A phenylalanine, set on a helix among lysines and glutamates, marked the site considered here. The target was the protein required for attachment to host cells from Maribacter, possibly a single domain of it, and the binder was a helical miniprotein of 72 residues.

Target sequence: MKKVGIWMDSKHAHIIRLAQEEETLETINSDIEFFNRTGTGGTRVKSGVTQDVTHERKYLEKEKAQFKNYFNSIAEAVVDCDELMIFGPADINEKFKKELSEHRKSLFGKLKAVEKADSMTENQTKAYVRNYFRHK

Starting binder sequence: HHHQPTEEELTENLSPDLEWDYFVIRDYVEHNAEKDGLSEAQKKQMRIEMMTMVKREHAKEEASSGGAAAAQ

The two are predicted to dock like this:
């Protein structure tokens, strides 16, 4: 039985696989780059709707594609699991859960829990996943 | 009367593409808020403005696509 836990945020997904007596960790890095606004460049109007909004739109399309690729890579890495749990920052977790429910129904059916958690060390991440599945 | 949509009205019943745009907009605004020290009101206004822009651009793309098909 393949039990999988994923700690994920917008930058990294740490995939912990428990199979029999083996425990492995794989990390998928997103290629999402968070653009800084050019300092006071662009607009100075109260709404900020001119050039900054146009550049932000192009940035948003790029980031959307990067998120879709990132989520797809994670889903493919765990497609063969028997049980799945996800933990980490709430907003990212809920978006990934929604994507699974809409486009990966078989994998979504394996999802046991989505839990809010702060960042942690590699060893803490592994322990979190072991603890979760030990009580199941 | 002011009839500006709330953030909730702007984001109600979004298409899948617009749901994605809204997710990315929230991520972008939070990232810039950390760097620029934006207040909660400034973050909300930014999300509203960006979401309004994206919905307008989406509607324009649909109109152009429909217009091109009709021109054949």
């Amino acid at each position: 039985m393949k039990k999988v836990g994923i700690w994920m945020d917008s930058k990294h997904a740490h995939i912990i696989r428990l199979a029999q007596e083996e425990e492995t960790l794989e990390t998928i890095n997103s290629d999402i780059e968070f653009f800084n606004r050019t300092g006071t460049g662009g607009t100075r109007v109260k709404s900020g709707v001119t050039q900054d909004v146009t550049h932000e739109r192009k940035y948003l399309e790029k980031e959307k594609a990067q998120f879709k690729n990132y989520f797809n890579s994670i889903a493919e890495a765990v497609v063969d699991c028997d049980e799945l749990m996800i933990f980490g920052p709430a907003d990212i977790n809920e978006k990934f859960k929604k994507e699974l429910s809409e486009h990966r129904k078989s994998l979504f059916g394996k999802l046991k829990a989505v839990e809010k958690a702060d960042s942690m060390t590699e060893n803490q991440t592994k322990a979190y996943v072991r603890n979760y599945f030990r009580h199941k | 009367h002011h009839h500006q949509p709330t953030e909730e009205e702007l984001t109600e019943n979004l298409s899948p593409d617009l749901e994605w745009d809204y997710f990315v907009i929230r991520d972008y605004v939070e990232h810039n808020a950390e760097k620029d020290g934006l207040s909660e009101a400034q973050k909300k206004q930014m999300r509203i403005e960006m979401m309004t822009m994206v919905k307008r651009e989406h509607a324009k793309e649909e109109a152009s696509s429909g217009g091109a098909a009709a021109a054949q």

All structures and binding effects described here were computed, and experiments would be needed to confirm them. Each step made one substitution in the baseline, meaning the best design up to that point.

Step 1 changed the binder's phenylalanine 23 to tryptophan. The phenylalanine, in the second helix, lay against the target's Phe67, Ile92 and Lys95. The predicted interface became neither stronger nor weaker, and the starting design remained the baseline. Tryptophan kept the same partners, suggesting room for a larger ring. Elsewhere, binder Asp17 gained a salt bridge to target Lys64, while binder Arg26 lost one to target Asp91.

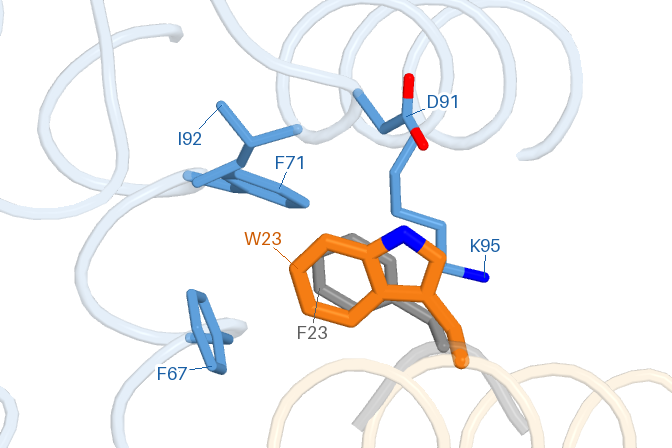
Phenylalanine 23 (gray) to tryptophan (orange), with target Phe67, Phe71, Asp91, Ile92 and Lys95 in blue. Throughout, dashed lines are the polar contacts of just the one model drawn; the text counts only contacts that most of the models share.

In step 2, methionine 53, which touched target Val53 and Arg57 from the binder's third helix, was changed to glutamate. No net effect on computed binding followed. Glutamate retained only the Val53 contact and, despite its negative charge, formed no salt bridge with Arg57.

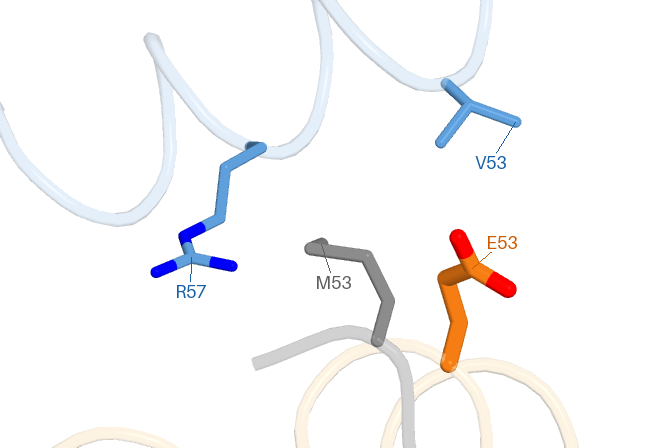
Methionine 53 to glutamate, beside target Val53 and Arg57.

Step 3 converted histidine 31 to asparagine, where the binder's second helix met Phe34 in a target loop. The predicted verdict was neutral. Asparagine also rested on Phe34, so this contact apparently did not require a ring.

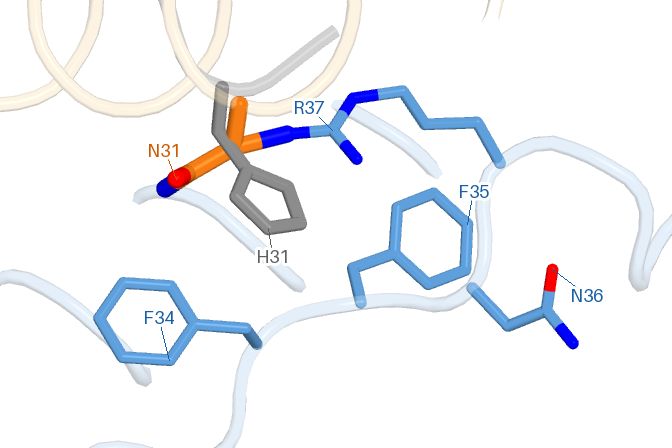
Histidine 31 to asparagine, with the target loop from Phe34 to Arg37.

Step 4 took methionine 50 to histidine, at a third-helix position that contacted target Leu60. Relative to the baseline, the variant was predicted to be an equivalent binder. Histidine lay against target Glu56 instead and hydrogen-bonded to it, perhaps offsetting the lost nonpolar contact.

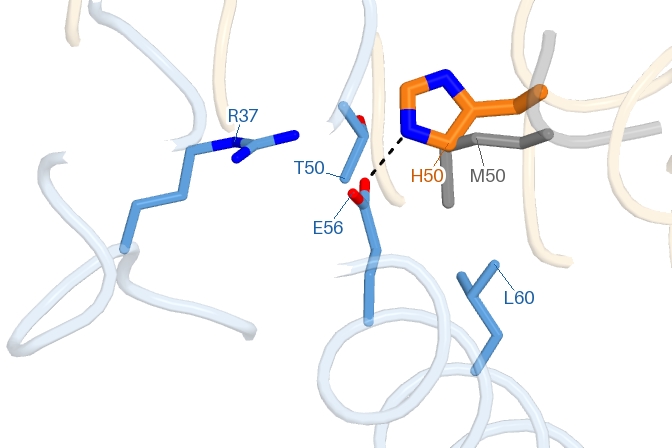
Methionine 50 to histidine, near target Arg37, Glu56 and Leu60.

Step 5 concerned tryptophan 20 to glutamate. From the second helix, the tryptophan nestled among target Lys64, Phe67, Lys68, Phe71, Lys95 and Glu99, with a hydrogen bond to Glu99. The substitution hurt predicted binding severely and was discarded. The variant could not be placed reliably on the target, leaving no new contacts to inspect. A short, charged side chain probably could not replace an indole, whose broad face can cover both aromatic rings and the hydrocarbon stems of lysines.

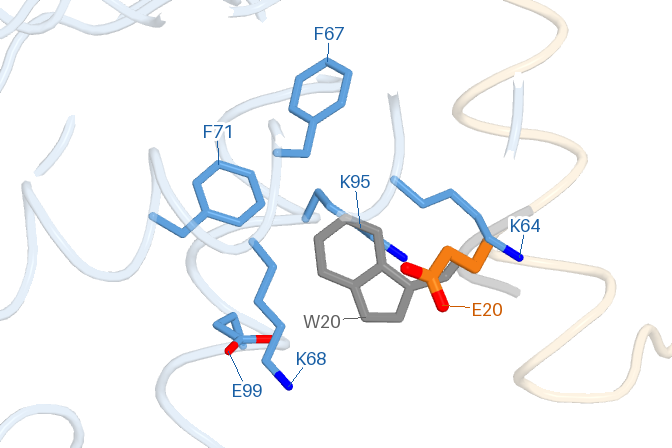
Tryptophan 20 to glutamate, with target Lys64, Phe67, Lys68, Phe71, Lys95 and Glu99.

Step 6 changed asparagine 32 to aspartate in the second helix, where the asparagine only grazed target Phe35 and Arg37. The change was neutral for modelled binding. Aspartate merely brushed Arg37, probably too lightly for the opposite charges to matter much.

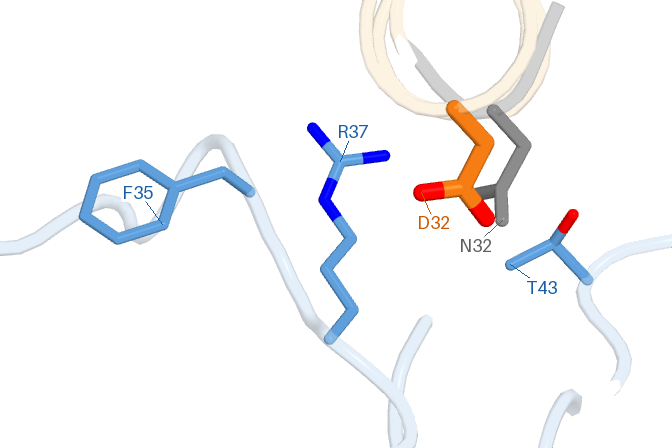
Asparagine 32 to aspartate, near target Phe35, Arg37 and Thr43.

Step 7 changed phenylalanine 23 to leucine, replacing the ring that met target Phe67, Ile92 and Lys95. Under this substitution the predicted interface became weaker, so phenylalanine stayed. Leucine reached the same residues, and binder Val24 and Arg26 even added contacts with target Phe67 and Asp91, respectively. The contacts therefore did not explain the loss, although the tolerance of tryptophan suggested that a flat aromatic face fitted better than a branched chain.

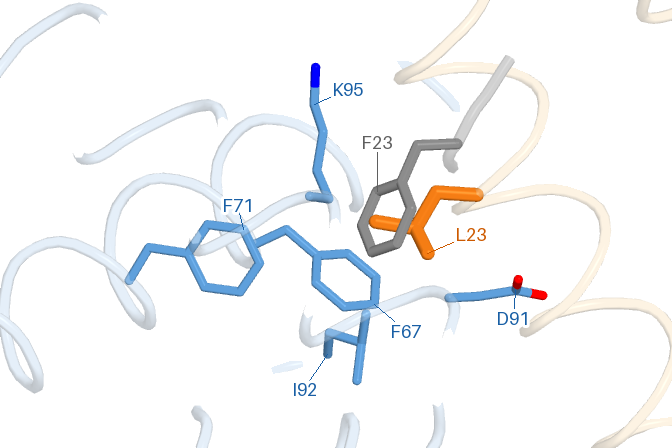
Phenylalanine 23 to leucine, among target Phe67, Phe71, Ile92 and Lys95.

In step 8, the binder was altered by tryptophan 20 to tyrosine, at the position bounded by target Phe67, Phe71, Glu99 and the neighboring lysines. What followed was an impairment of predicted binding, and the baseline stood. Tyrosine lay along target Lys64 and Lys68 and hydrogen-bonded to their backbone, but lost Phe67, Phe71, Lys95 and Glu99. Aromatic character alone seemed insufficient here without the size and shape of the indole.

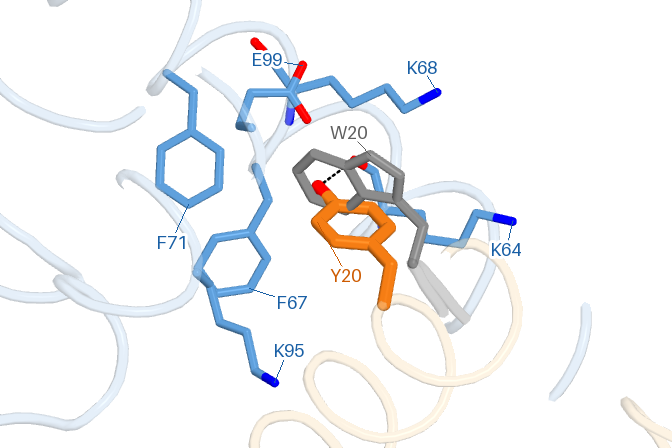
Tryptophan 20 to tyrosine, with target Lys64, Phe67, Lys68, Phe71 and Glu99.

Step 9 converted aspartate 36 to tyrosine in the second helix. The aspartate had made only glancing contact with target Arg37. The computed verdict was a gain, and Tyr36 entered the baseline. Tyrosine itself only skimmed target Asn36, so the contacts offered no clear explanation. A larger, uncharged side chain may simply have suited the edge of this loop.

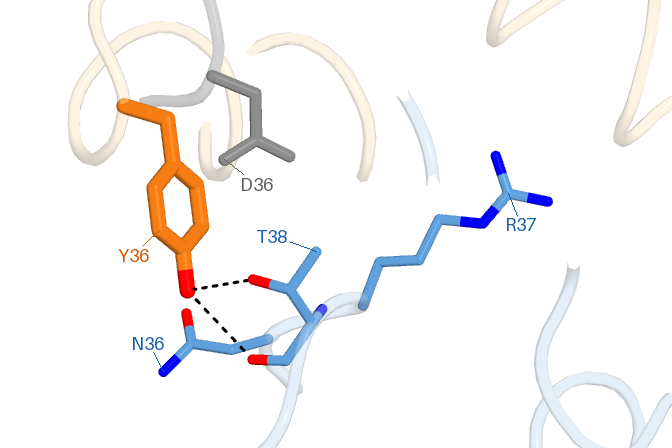
Aspartate 36 to tyrosine, beside target Asn36, Arg37 and Thr38.

Step 10 took tryptophan 20 to proline, exchanging the side chain that spanned target Phe67 and Phe71 and bonded to Glu99. Against the new baseline, the variant was predicted to be a far poorer binder and was dropped. No dependable bound arrangement emerged. Proline lacks the indole's surface and has no backbone amide hydrogen, so it may have both vacated the site and disturbed the helix.

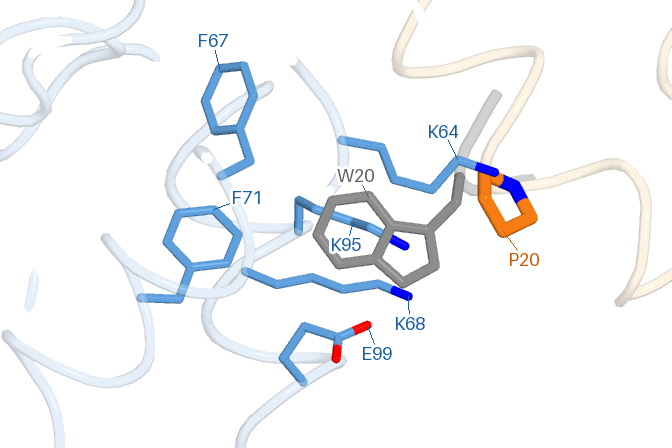
Tryptophan 20 to proline, overlaid on the earlier design's pose, with target Phe67, Phe71, Lys95 and Glu99.

Step 11 turned to glutamine 42 to methionine, at a third-helix position with no persistent target contact. It left expected binding essentially unchanged and was not kept. Methionine found no lasting partner either, and binder Asn32 lost a hydrogen bond to the backbone of target Phe35 without evident cost.

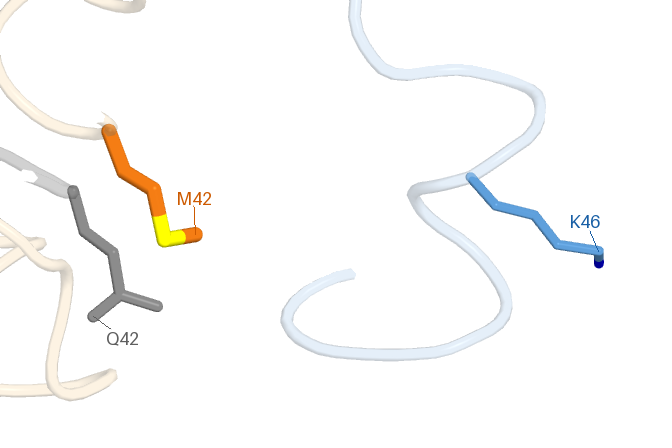
Glutamine 42 to methionine, with target Lys46.

Step 12 changed tryptophan 20 to lysine, again amid the target's phenylalanines, lysines and Glu99. The change greatly hurt computed binding, and tryptophan was retained. The variant had no trustworthy position on the target. Repulsion from the target's lysines was possible, but glutamate had also fared very badly, making loss of the indole the simpler inference.

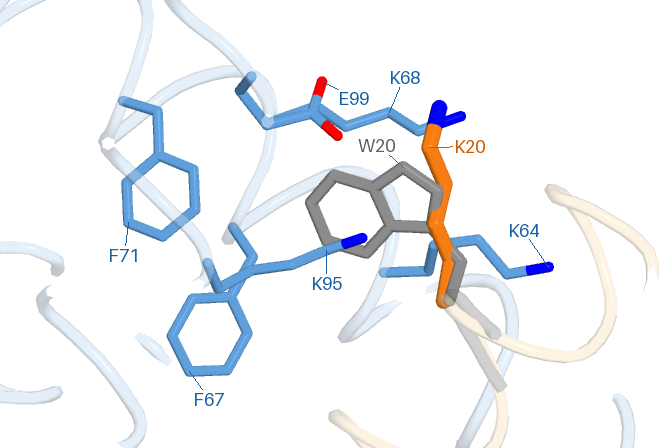
Tryptophan 20 to lysine, overlaid on the earlier design's pose, with target Lys64, Phe67, Lys68, Phe71, Lys95 and Glu99.

Step 13 converted tyrosine 28 to threonine in the second helix. In the baseline, this tyrosine touched target Phe35, Arg37, Tyr59 and Leu60 and hydrogen-bonded to the Arg37 backbone. With threonine the modelled interface became stronger, and Thr28 was carried forward alongside Tyr36. Threonine kept the Phe35 contact and hydrogen-bonded to target Glu63, while binder Met50 gained contact with target Arg37. The smaller residue may have let the loop settle against the binder while giving Glu63 a polar partner.

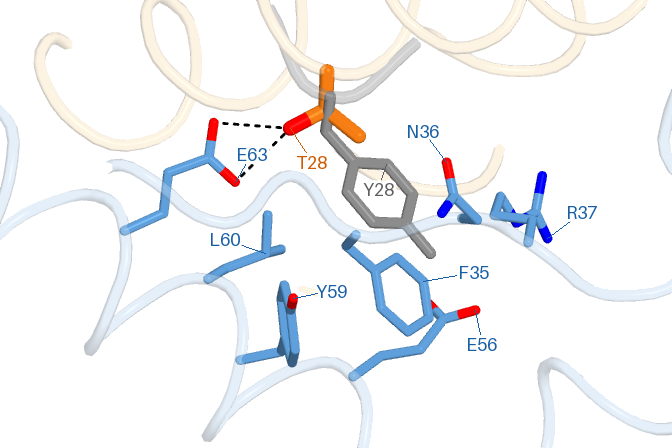
Tyrosine 28 to threonine, among target Phe35, Arg37, Tyr59, Leu60 and Glu63.

Step 14 changed the adjacent aspartate 27 to methionine. The aspartate touched target Phe67 and hydrogen-bonded to target Ser10, with its charge close to that of target Glu63. Enhancement of predicted binding followed, and Met27 joined the baseline. Methionine gave up the hydrogen bond but lay against target Phe34, Phe67 and Asp91. Elsewhere, binder Asn32 gained contact with target Asn36, and binder His58 lost a hydrogen bond to target Arg57. The benefit plausibly came from removing a repulsion between negative charges and placing a flexible, nonpolar chain beside aromatic rings.

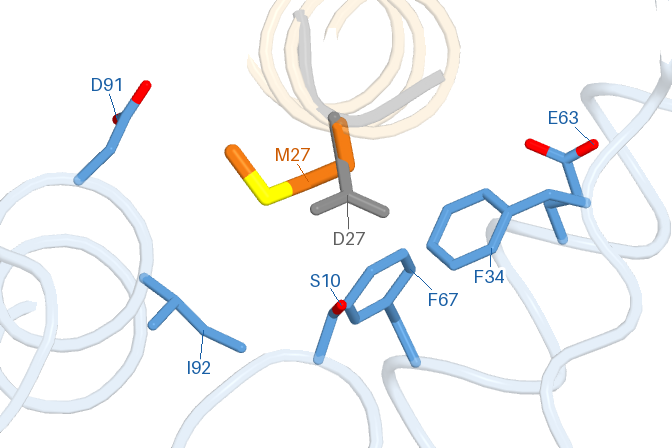
Aspartate 27 to methionine, with target Ser10, Phe34, Glu63, Phe67 and Asp91.

Step 15 took phenylalanine 23 to tyrosine. The phenylalanine now contacted target Phe71 as well as Phe67, Ile92 and Lys95. The predicted result was neutral, leaving the baseline as it was. Tyrosine kept Phe67 and Lys95, and, as in step 1, the binder's Asp17 gained a salt bridge while its Arg26 lost one. This tolerance again fitted a general preference for an aromatic ring.

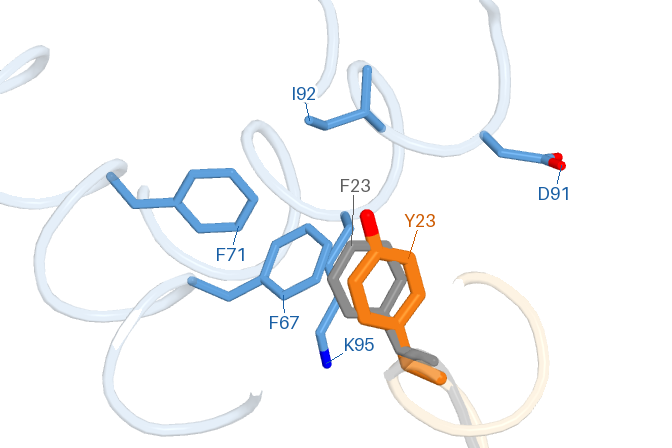
Phenylalanine 23 to tyrosine, among target Phe67, Phe71, Ile92 and Lys95.

Step 16 changed arginine 26 to lysine, where the second helix formed a salt bridge with target Asp91. The variant was predicted to bind about as well as the baseline and was not adopted. Lysine made no sustained target contact, suggesting that the bridge contributed little, as is common for ion pairs exposed to water.

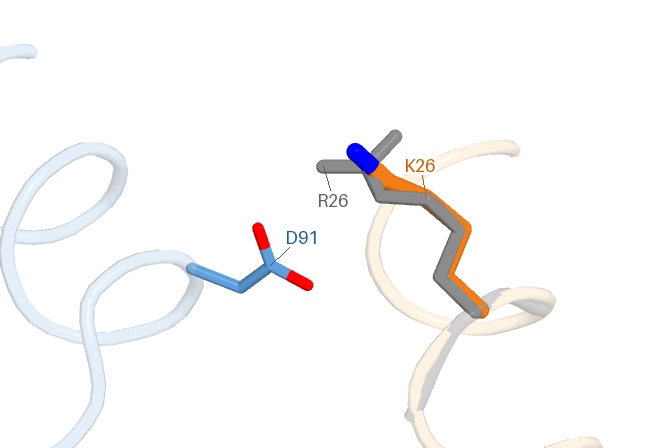
Arginine 26 to lysine, with target Asp91.

The best design overall combined aspartate 36 to tyrosine, tyrosine 28 to threonine and aspartate 27 to methionine. It was predicted to bind far better than the start, and its interface was modelled with confidence.

Final binder sequence: HHHQPTEEELTENLSPDLEWDYFVIRMTVEHNAEKYGLSEAQKKQMRIEMMTMVKREHAKEEASSGGAAAAQ

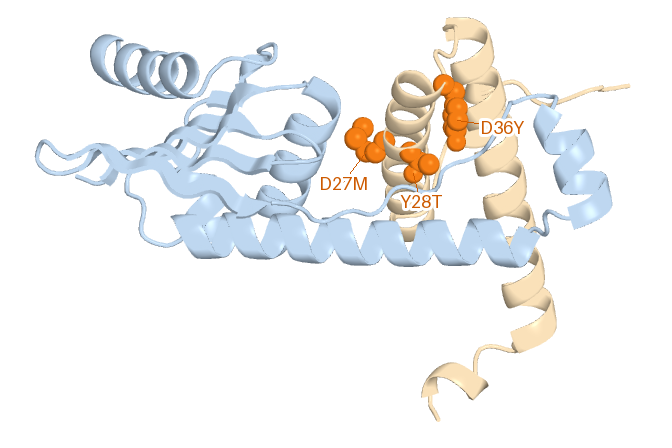
The final complex, with the target in pale blue, the binder in pale orange and the side chains that differ from the start as orange spheres.

The predictions favored a binder whose second helix presented large nonpolar side chains to the surface around target Phe67. Position 20 called for tryptophan, since tyrosine was worse and glutamate, lysine and proline were far worse. Position 23 accepted each aromatic residue tried, but lost ground with leucine. Near target Glu63, the favored residues were nonpolar methionine over an acid at position 27 and small, hydrogen-bonding threonine over bulky tyrosine at position 28. At position 36 tyrosine was preferred to aspartate, and in the final model it rested on target Asn36 and Thr38.

Binder positions 26, 31, 32, 42, 50 and 53 were indifferent to the single alternative tried at each. The choices to avoid, by these predictions, were replacing the indole at position 20, removing the ring at position 23, and setting a negative charge or a bulky ring at positions 27 and 28, respectively.